Engineer: The target is a bacterial GIY-YIG domain-containing protein.

Target sequence: MHKQPAVYILASKRNGTLYVGVTSDLPKRVWEHKNNLVEGFTKRYRIHILVWYELHNNMESAILREKRIKGWKRSWKLRLIESINRDWQDLYHSIVWLDSGFRPLASA

Starting nanobody sequence: QVQLVESGGGMVQPGGSLRLSCAASGFTFSNYYMSWVRRAPGKGPEWVSDIYPLDGFTYYADSVKGRFTISRDNAKNTLYLQMNSLKPEDTALYYCVKKNQININIPDSWGQGTQVTVSS

Co-folded model of the target and the binder:
Amino acid sequence: MHKQPAVYILASKRNGTLYVGVTSDLPKRVWEHKNNLVEGFTKRYRIHILVWYELHNNMESAILREKRIKGWKRSWKLRLIESINRDWQDLYHSIVWLDSGFRPLASA
Amino acid sequence: QVQLVESGGGMVQPGGSLRLSCAASGFTFSNYYMSWVRRAPGKGPEWVSDIYPLDGFTYYADSVKGRFTISRDNAKNTLYLQMNSLKPEDTALYYCVKKNQININIPDSWGQGTQVTVSS
């Protein structure tokens, strides 16, 4: 097991409808969203592209960050996404090519 | 090239105050978590405070909560630490730290540090 607290943003398309969530298992949670296994907003509006994420040491930190981001105006969310993902690529494939102990590629 | 340059350290008596500054360059300052980390003589690094990008949310170690205030000025690319009610145990080399954007627990870059000494 390598539970990895993370906060994430899904999008319906480039500059589309956004969803902010938090999880301890990002690959599994995004897979569930992509397969319509999560009831609610993302299923209703087909919000399935992983466009941003941030790894944390513990769930308390991730939940706090998620709650704050949810309250942001849209322009701040867009800036956040584009700071690491200018082209709005689906980041899902980058997280599933690593073993369950996912490592960030941007680290020096 | 990322550069972080701390200043504002010095000697102060217990109960005194200091304000540390960190001039940042070589990256888009406003996009990054910034931290203060300190290293007391003979000890390993101790995290002091974080400030979040964009919304500026702040978080503190219990040992400094209520006494220290982290802030940032994104227009000046400068990070600050206001230190009040200083104690001898606050004596340390204080570092400005840039955190990784994806895994916020990984320090990307450190400054050279500025010395804070609290003694009678």
């Amino acid at each position: 097991m390598h539970k990895q607290p993370a906060v994430y943003i899904l999008a319906s398309k480039r500059n589309g409808t956004l969803y902010v969530g938090v999880t301890s298992d990002l690959p599994k949670r995004v897979w569930e969203h992509k397969n319509n296994l999560v009831e609610g907003f993302t299923k209703r509006y087909r919000i399935h592209i992983l466009v941003w994420y941030e790894l944390h040491n513990n769930m308390e930190s991730a939940i706090l960050r998620e709650k704050r981001i949810k309250g942001w105006k849209r322009s701040w969310k867009l800036r956040l996404i584009e700071s690491i993902n200018r082209d709005w690529q689906d980041l899902y494939h980058s997280i599933v090519w690593l073993d369950s102990g996912f490592r960030p590629l941007a680290s020096a | 090239q990322v550069q972080l340059v701390e200043s504002g350290g010095g000697m102060v008596q217990p109960g005194g105050s200091l304000r540390l500054s960190c001039a940042a360059s070589g990256f888009t300052f406003s996009n990054y978590y910034m931290s203060w980390v300190r290293r007391a003589p003979g000890k390993g690094p101790e995290w002091v405070s974080d400030i979040y990008p964009l919304d500026g949310f702040t978080y503190y170690a219990d040992s400094v909560k209520g006494r220290f205030t982290i802030s940032r000025d994104n227009a000046k690319n400068t990070l600050y630490l206001q230190m009040n009610s200083l104690k001898p145990e606050d004596t340390a080399l204080y570092y400005c730290v840039k955190k990784n954007q994806i895994n916020i627990n990984i320090p990307d870059s450190w400054g050279q540090g500025t010395q804070v000494t609290v003694s009678s």

Analyst: All structures and binding effects here are predicted by computation, not measured.

Engineer: Numbering each chain sequentially, does Q to T at position 101 of the binder improve complementarity with the target?

Analyst: No, predicted binding worsens. In the starting design, Q101 in CDR3 hydrogen-bonds to target S83 and rests against target I84. The threonine variant has no reliable pose, so its contacts are unknown. Threonine can also form hydrogen bonds, but it may be too short to reach the same partner. The starting design remains the running best.

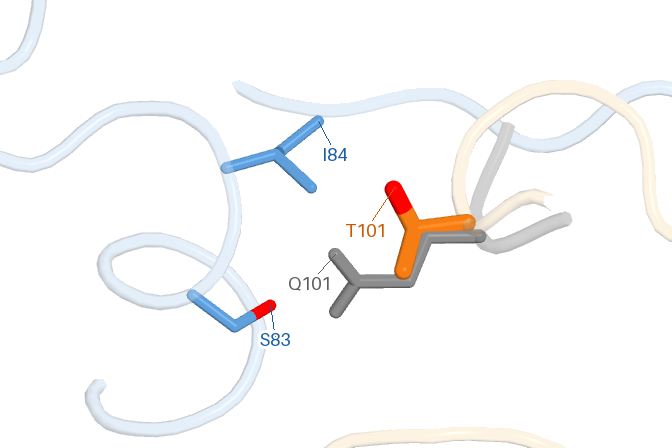
Q to T at binder position 101, with the old side chain in gray, the new one in orange, and target S83 and I84 in blue. In every panel, a dashed line is a polar contact in that particular model; some don't hold up in repeat predictions, and the text doesn't count them.

Engineer: Should D to F at position 55 be considered a gain-of-binding variant?

Analyst: No, it is predicted to lose a great deal of binding. D55 in CDR2 forms a salt bridge with target R68, hydrogen-bonds to target W72, and lies against both that tryptophan and W76. The variant cannot be placed with confidence. An aromatic ring might seem suited to two tryptophans, but it supplies neither the charge nor the hydrogen bond, which probably accounts for the loss.

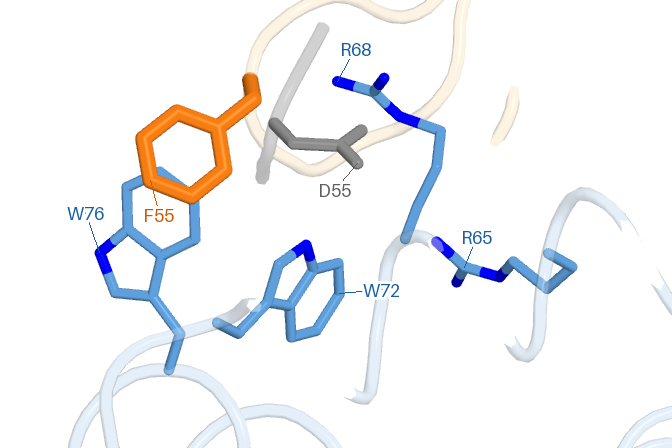
D to F at binder position 55, laid onto the earlier design's pose beside target R65, R68, W72 and W76.

Engineer: Would Y to E at position 33 be an affinity-maturing change?

Analyst: No, it erodes predicted affinity. Y33 in CDR1 touches target E54 and R65 and hydrogen-bonds to both. With glutamate, no dependable pose emerges. An acid could in principle pair with R65, but it would also sit near the negative E54, and that repulsion may dominate.

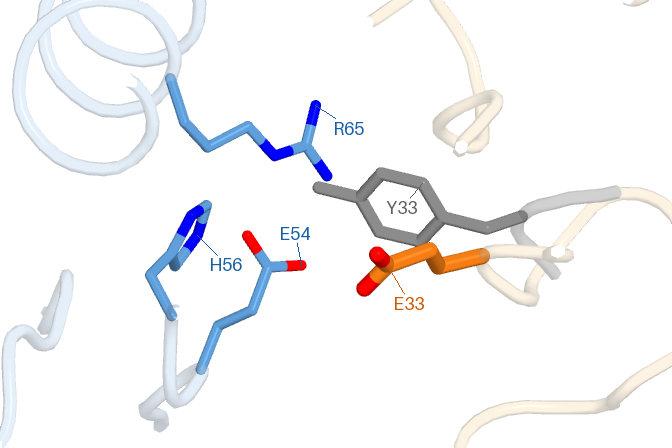
Y to E at binder position 33, with target E54, H56 and R65.

Engineer: Sort I to F at position 102 into one of three bins: stronger binder, weaker binder, or no change.

Analyst: Weaker binder, as modelled. I102 in CDR3 sits against target Y53 and I84, while its backbone hydrogen-bonds to the backbone of target L55. Phenylalanine keeps all of these, so the contacts do not explain the drop. A flat, rigid ring may simply fit this hydrophobic patch less well.

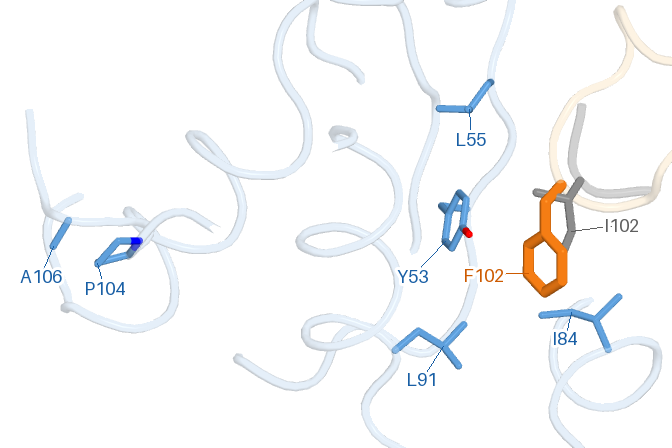
I to F at binder position 102, with target residues including Y53, L55 and I84.

Engineer: Is N to E at position 105 likely to make the binder stickier toward the target?

Analyst: No, it is expected to be less sticky. N105 in CDR3 leans on target N57 and hydrogen-bonds to it. Glutamate still touches N57 but loses the bond. An amide can both donate and accept hydrogen bonds, whereas a carboxylate only accepts, so the change in chemistry or the extra length could be responsible.

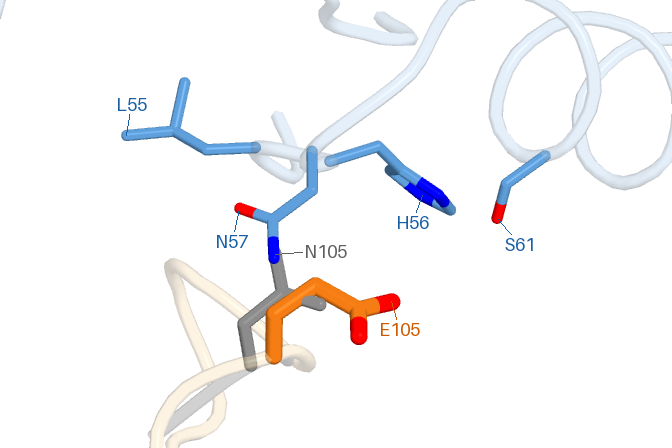
N to E at binder position 105, with target L55, H56, N57 and S61.

Engineer: Does N to R at position 105 improve complementarity at the interface?

Analyst: No, computed binding worsens sharply. Where asparagine has a defined hydrogen bond to target N57, the arginine variant has no trustworthy pose. Arginine is a good donor, so donating alone seems insufficient. With both charges faring poorly, the site may prefer something short and neutral.

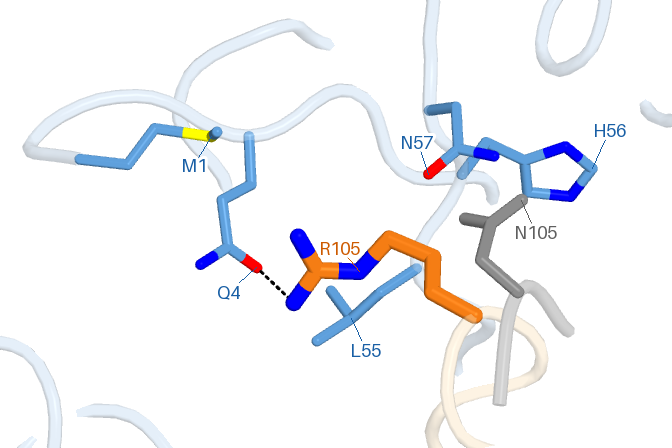
N to R at binder position 105, with target M1, Q4, L55, H56 and N57.

Engineer: Should N to I at position 105 count as a gain-of-binding variant?

Analyst: No, it loses predicted binding, and its placement on the target is uncertain. Isoleucine is neutral and close to asparagine in size, but its side chain cannot hydrogen-bond to target N57. Taken together, these substitutions suggest that the position needs a compact, uncharged, polar group. N105 stays.

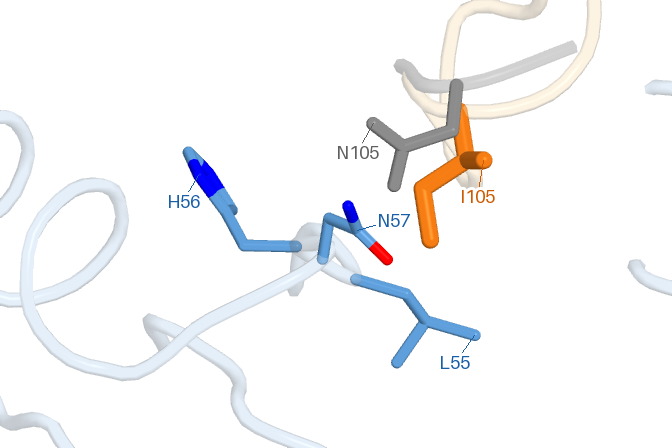
N to I at binder position 105, with target L55, H56 and N57.

Engineer: Would Q to Y at position 101 be considered affinity-maturing?

Analyst: No, predicted affinity falls steeply. Glutamine's contacts with target S83 and I84 give way to a complex too uncertain to interpret. Tyrosine has a hydroxyl, but carries it on a bulky ring. Since the smaller threonine also does worse, glutamine's reach and flexibility probably matter. The running best is still the starting design.

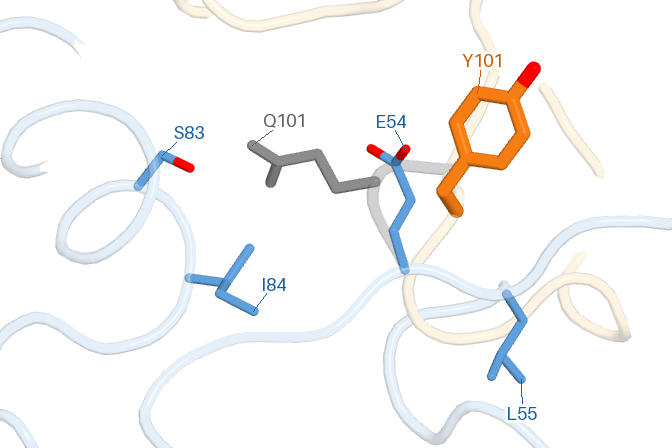
Q to Y at binder position 101, laid onto the earlier design's pose beside target E54, L55, S83 and I84.

Engineer: Which bin takes L to I at position 54: stronger binder, weaker binder, or no change?

Analyst: Stronger binder, by prediction. L54 in CDR2 nestles against target W72, W76 and L80. Isoleucine keeps those contacts and adds target R79. The two side chains are equal in size and both hydrophobic, but isoleucine branches closer to the backbone, which may fit it more snugly against the target helix bearing W76, R79 and L80. This variant becomes the running best.

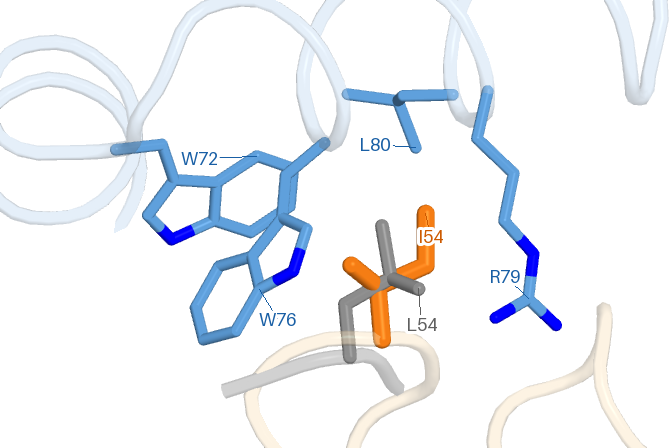
L to I at binder position 54, with target W72, W76, R79 and L80.

Engineer: Is I to M at position 102 likely to make that design stickier?

Analyst: No, it is predicted to be less sticky. Methionine preserves the contacts with target Y53 and I84 and the backbone bond to L55, and also reaches target A106. Elsewhere, binder F57 loses touch with target L64, and binder N105 with target H56. As phenylalanine also falls short here, isoleucine's compact, branched shape may be what seats the loop well. I102 stays.

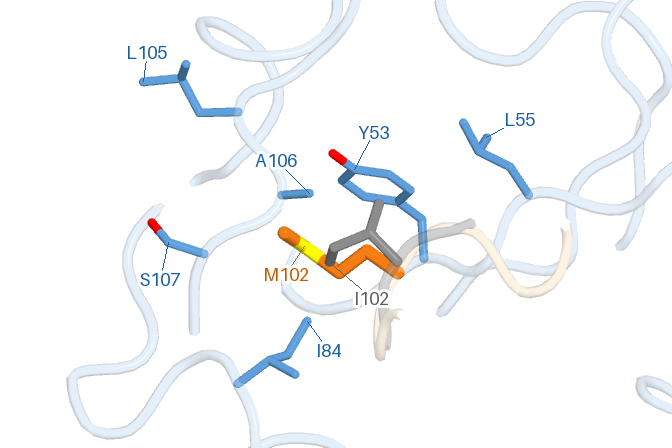
I to M at binder position 102, with target residues including Y53, L55, I84 and A106.

Engineer: Does N to R at position 103 improve complementarity with the target?

Analyst: No, modelled binding is about unchanged. N103 in CDR3 lies against target L55. Arginine does too, and adds a hydrogen bond to the backbone of target F102. Meanwhile, binder I102 gains target L55 but loses I84, binder Q101 loses its bond to target S83, and binder F57 parts from target L64. The gains and losses plausibly cancel, and the running best is unaltered.

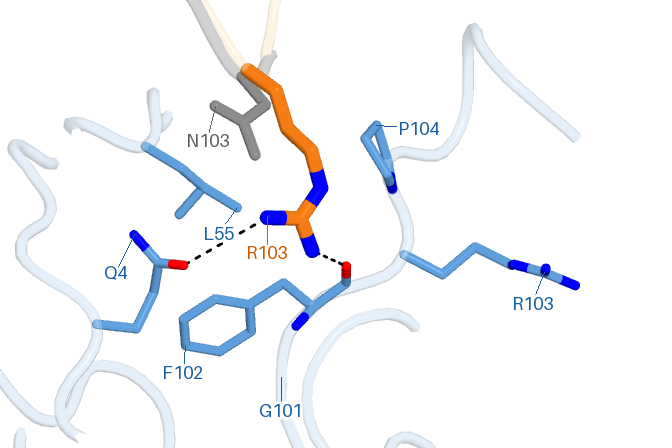
N to R at binder position 103, with target residues including Q4, L55 and F102.

Engineer: Should Y to A at position 33 be considered a gain-of-binding variant?

Analyst: Yes, it gains predicted binding. The contacts do not explain why: alanine gives up tyrosine's packing and hydrogen bonds with target E54 and R65, makes no lasting contact itself, and binder F57 loses target L64. Perhaps the ring crowds those charged residues or shields them from water. A small, neutral side chain would relieve that without bringing in a charge, as glutamate does. A33 joins I54 in the running best.

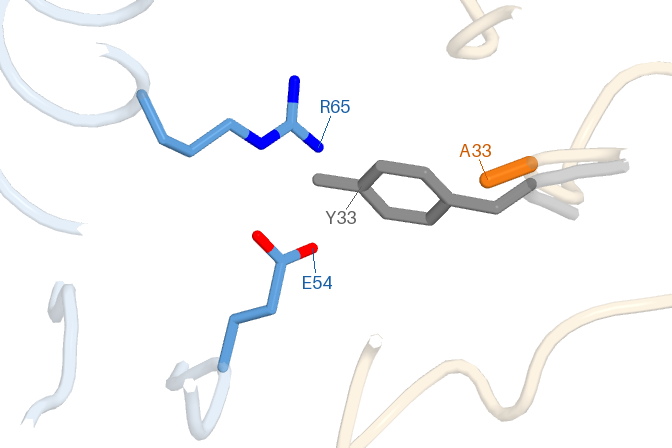
Y to A at binder position 33, with target E54 and R65.

Engineer: On this background, would N to R at position 103 be an affinity-maturing change?

Analyst: Yes, it is predicted to mature affinity. Arginine rests on target L55 just as asparagine does, and the new contact appears nearby, where binder N105 gains a hydrogen bond to the backbone of target N57. The benefit may therefore come from how CDR3 settles. The same substitution is neutral with Y33 present, so its value seems to depend on the rest of the binder. R103 is carried forward.

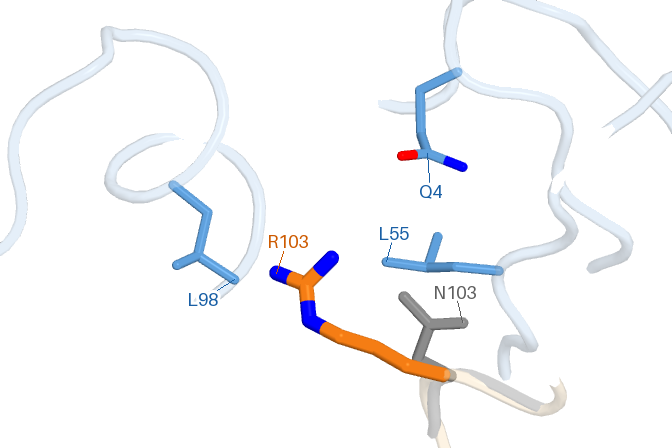
N to R at binder position 103, with target Q4, L55 and L98.

Engineer: Sort P to A at position 53: stronger binder, weaker binder, or no change?

Analyst: No change to speak of in predicted binding. P53 in CDR2 only grazes target W72, and alanine makes no consistent contact. Proline restricts the backbone, but that rigidity appears unnecessary for presenting the neighboring I54 and D55. The running best keeps P53.

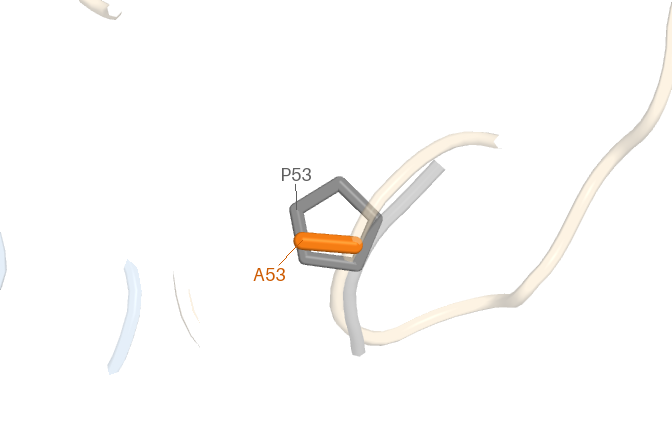
P to A at binder position 53, with no target residue close enough to be drawn.

Engineer: Is Y to R at position 52 likely to make the binder stickier?

Analyst: No, it is expected to be far less sticky. Y52 in CDR2 lies against target R65, and aromatic rings generally make good partners for arginine. The variant yields no convincing pose. A likely reason is that it removes the ring and puts a positive charge beside target R65, with R68 also nearby. Y52 stays.

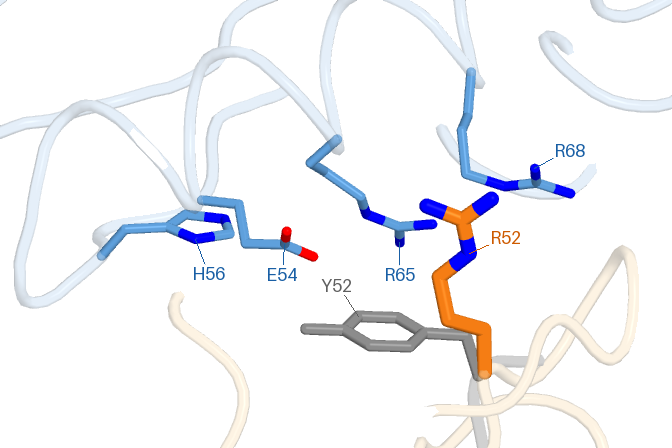
Y to R at binder position 52, laid onto the earlier design's pose beside target E54, H56, R65 and R68.

Engineer: Does Y to Q at position 59 improve complementarity at the interface?

Analyst: No, computed binding stays about the same. At this CDR2 position, tyrosine and glutamine alike just brush target L64. Binder F57 regains its contact with L64 without evident benefit, which suggests that this edge of the interface contributes little. The substitution is not kept.

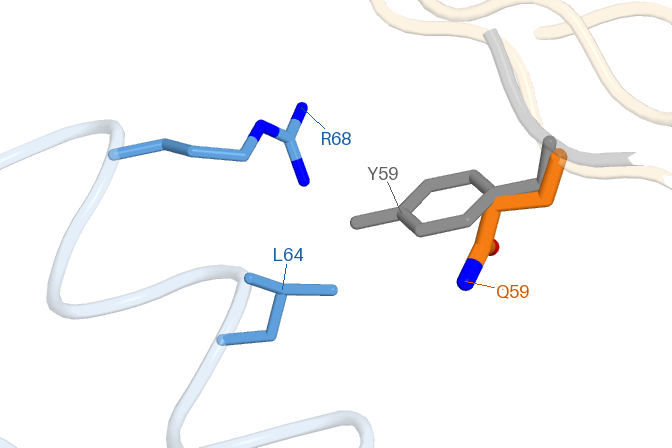
Y to Q at binder position 59, with target L64 and R68.

Engineer: Which design ranks best overall?

Analyst: The one combining Y to A at position 33, L to I at position 54 and N to R at position 103. Its predicted binding is far better than the starting design's, and its interface is modelled with confidence.

Final sequence: QVQLVESGGGMVQPGGSLRLSCAASGFTFSNYAMSWVRRAPGKGPEWVSDIYPIDGFTYYADSVKGRFTISRDNAKNTLYLQMNSLKPEDTALYYCVKKNQIRINIPDSWGQGTQVTVSS

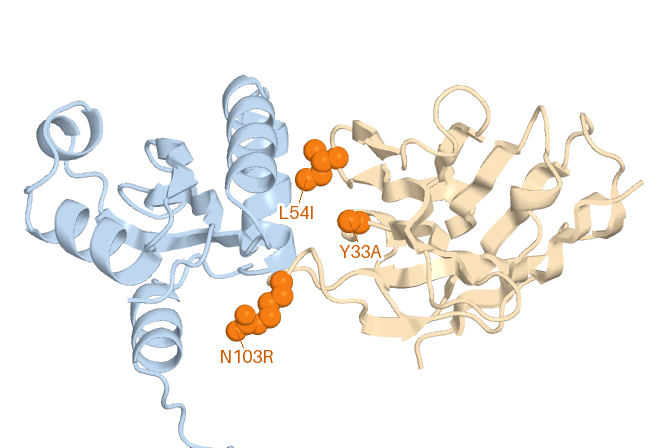
The whole final complex, with the target in pale blue, the binder in pale orange, and the side chains that differ from the start as orange spheres.

Engineer: What does this target want from a binder?

Analyst: In CDR2, the predictions favor an aromatic Y52 against target R65, a branched hydrophobic I54 against target W72, W76, R79 and L80, and an acidic D55 that pairs with target R68 and hydrogen-bonds to W72. Binder F57 also rests on R68.

In CDR3, they favor backbone hydrogen bonds from I102 and I104 to target L55, with isoleucine preferred at 102 beside target Y53. Neutral amides flank this stretch, with Q101 bonding to the backbone of target S83 and N105 to that of target N57. In CDR1, a small alanine is preferred at 33, and with it in place, arginine is favored at 103.

The predictions argue most strongly against phenylalanine at 55, tyrosine at 101, and arginine at 52 or 105. They also disfavor glutamate at 33 or 105, threonine at 101, isoleucine at 105, and a longer or bulkier side chain at 102. Positions 53 and 59 tolerate the substitutions tried. Extra contacts alone are a poor guide, since methionine at 102 reaches more of the target yet lowers predicted binding, while alanine at 33 touches less and raises it.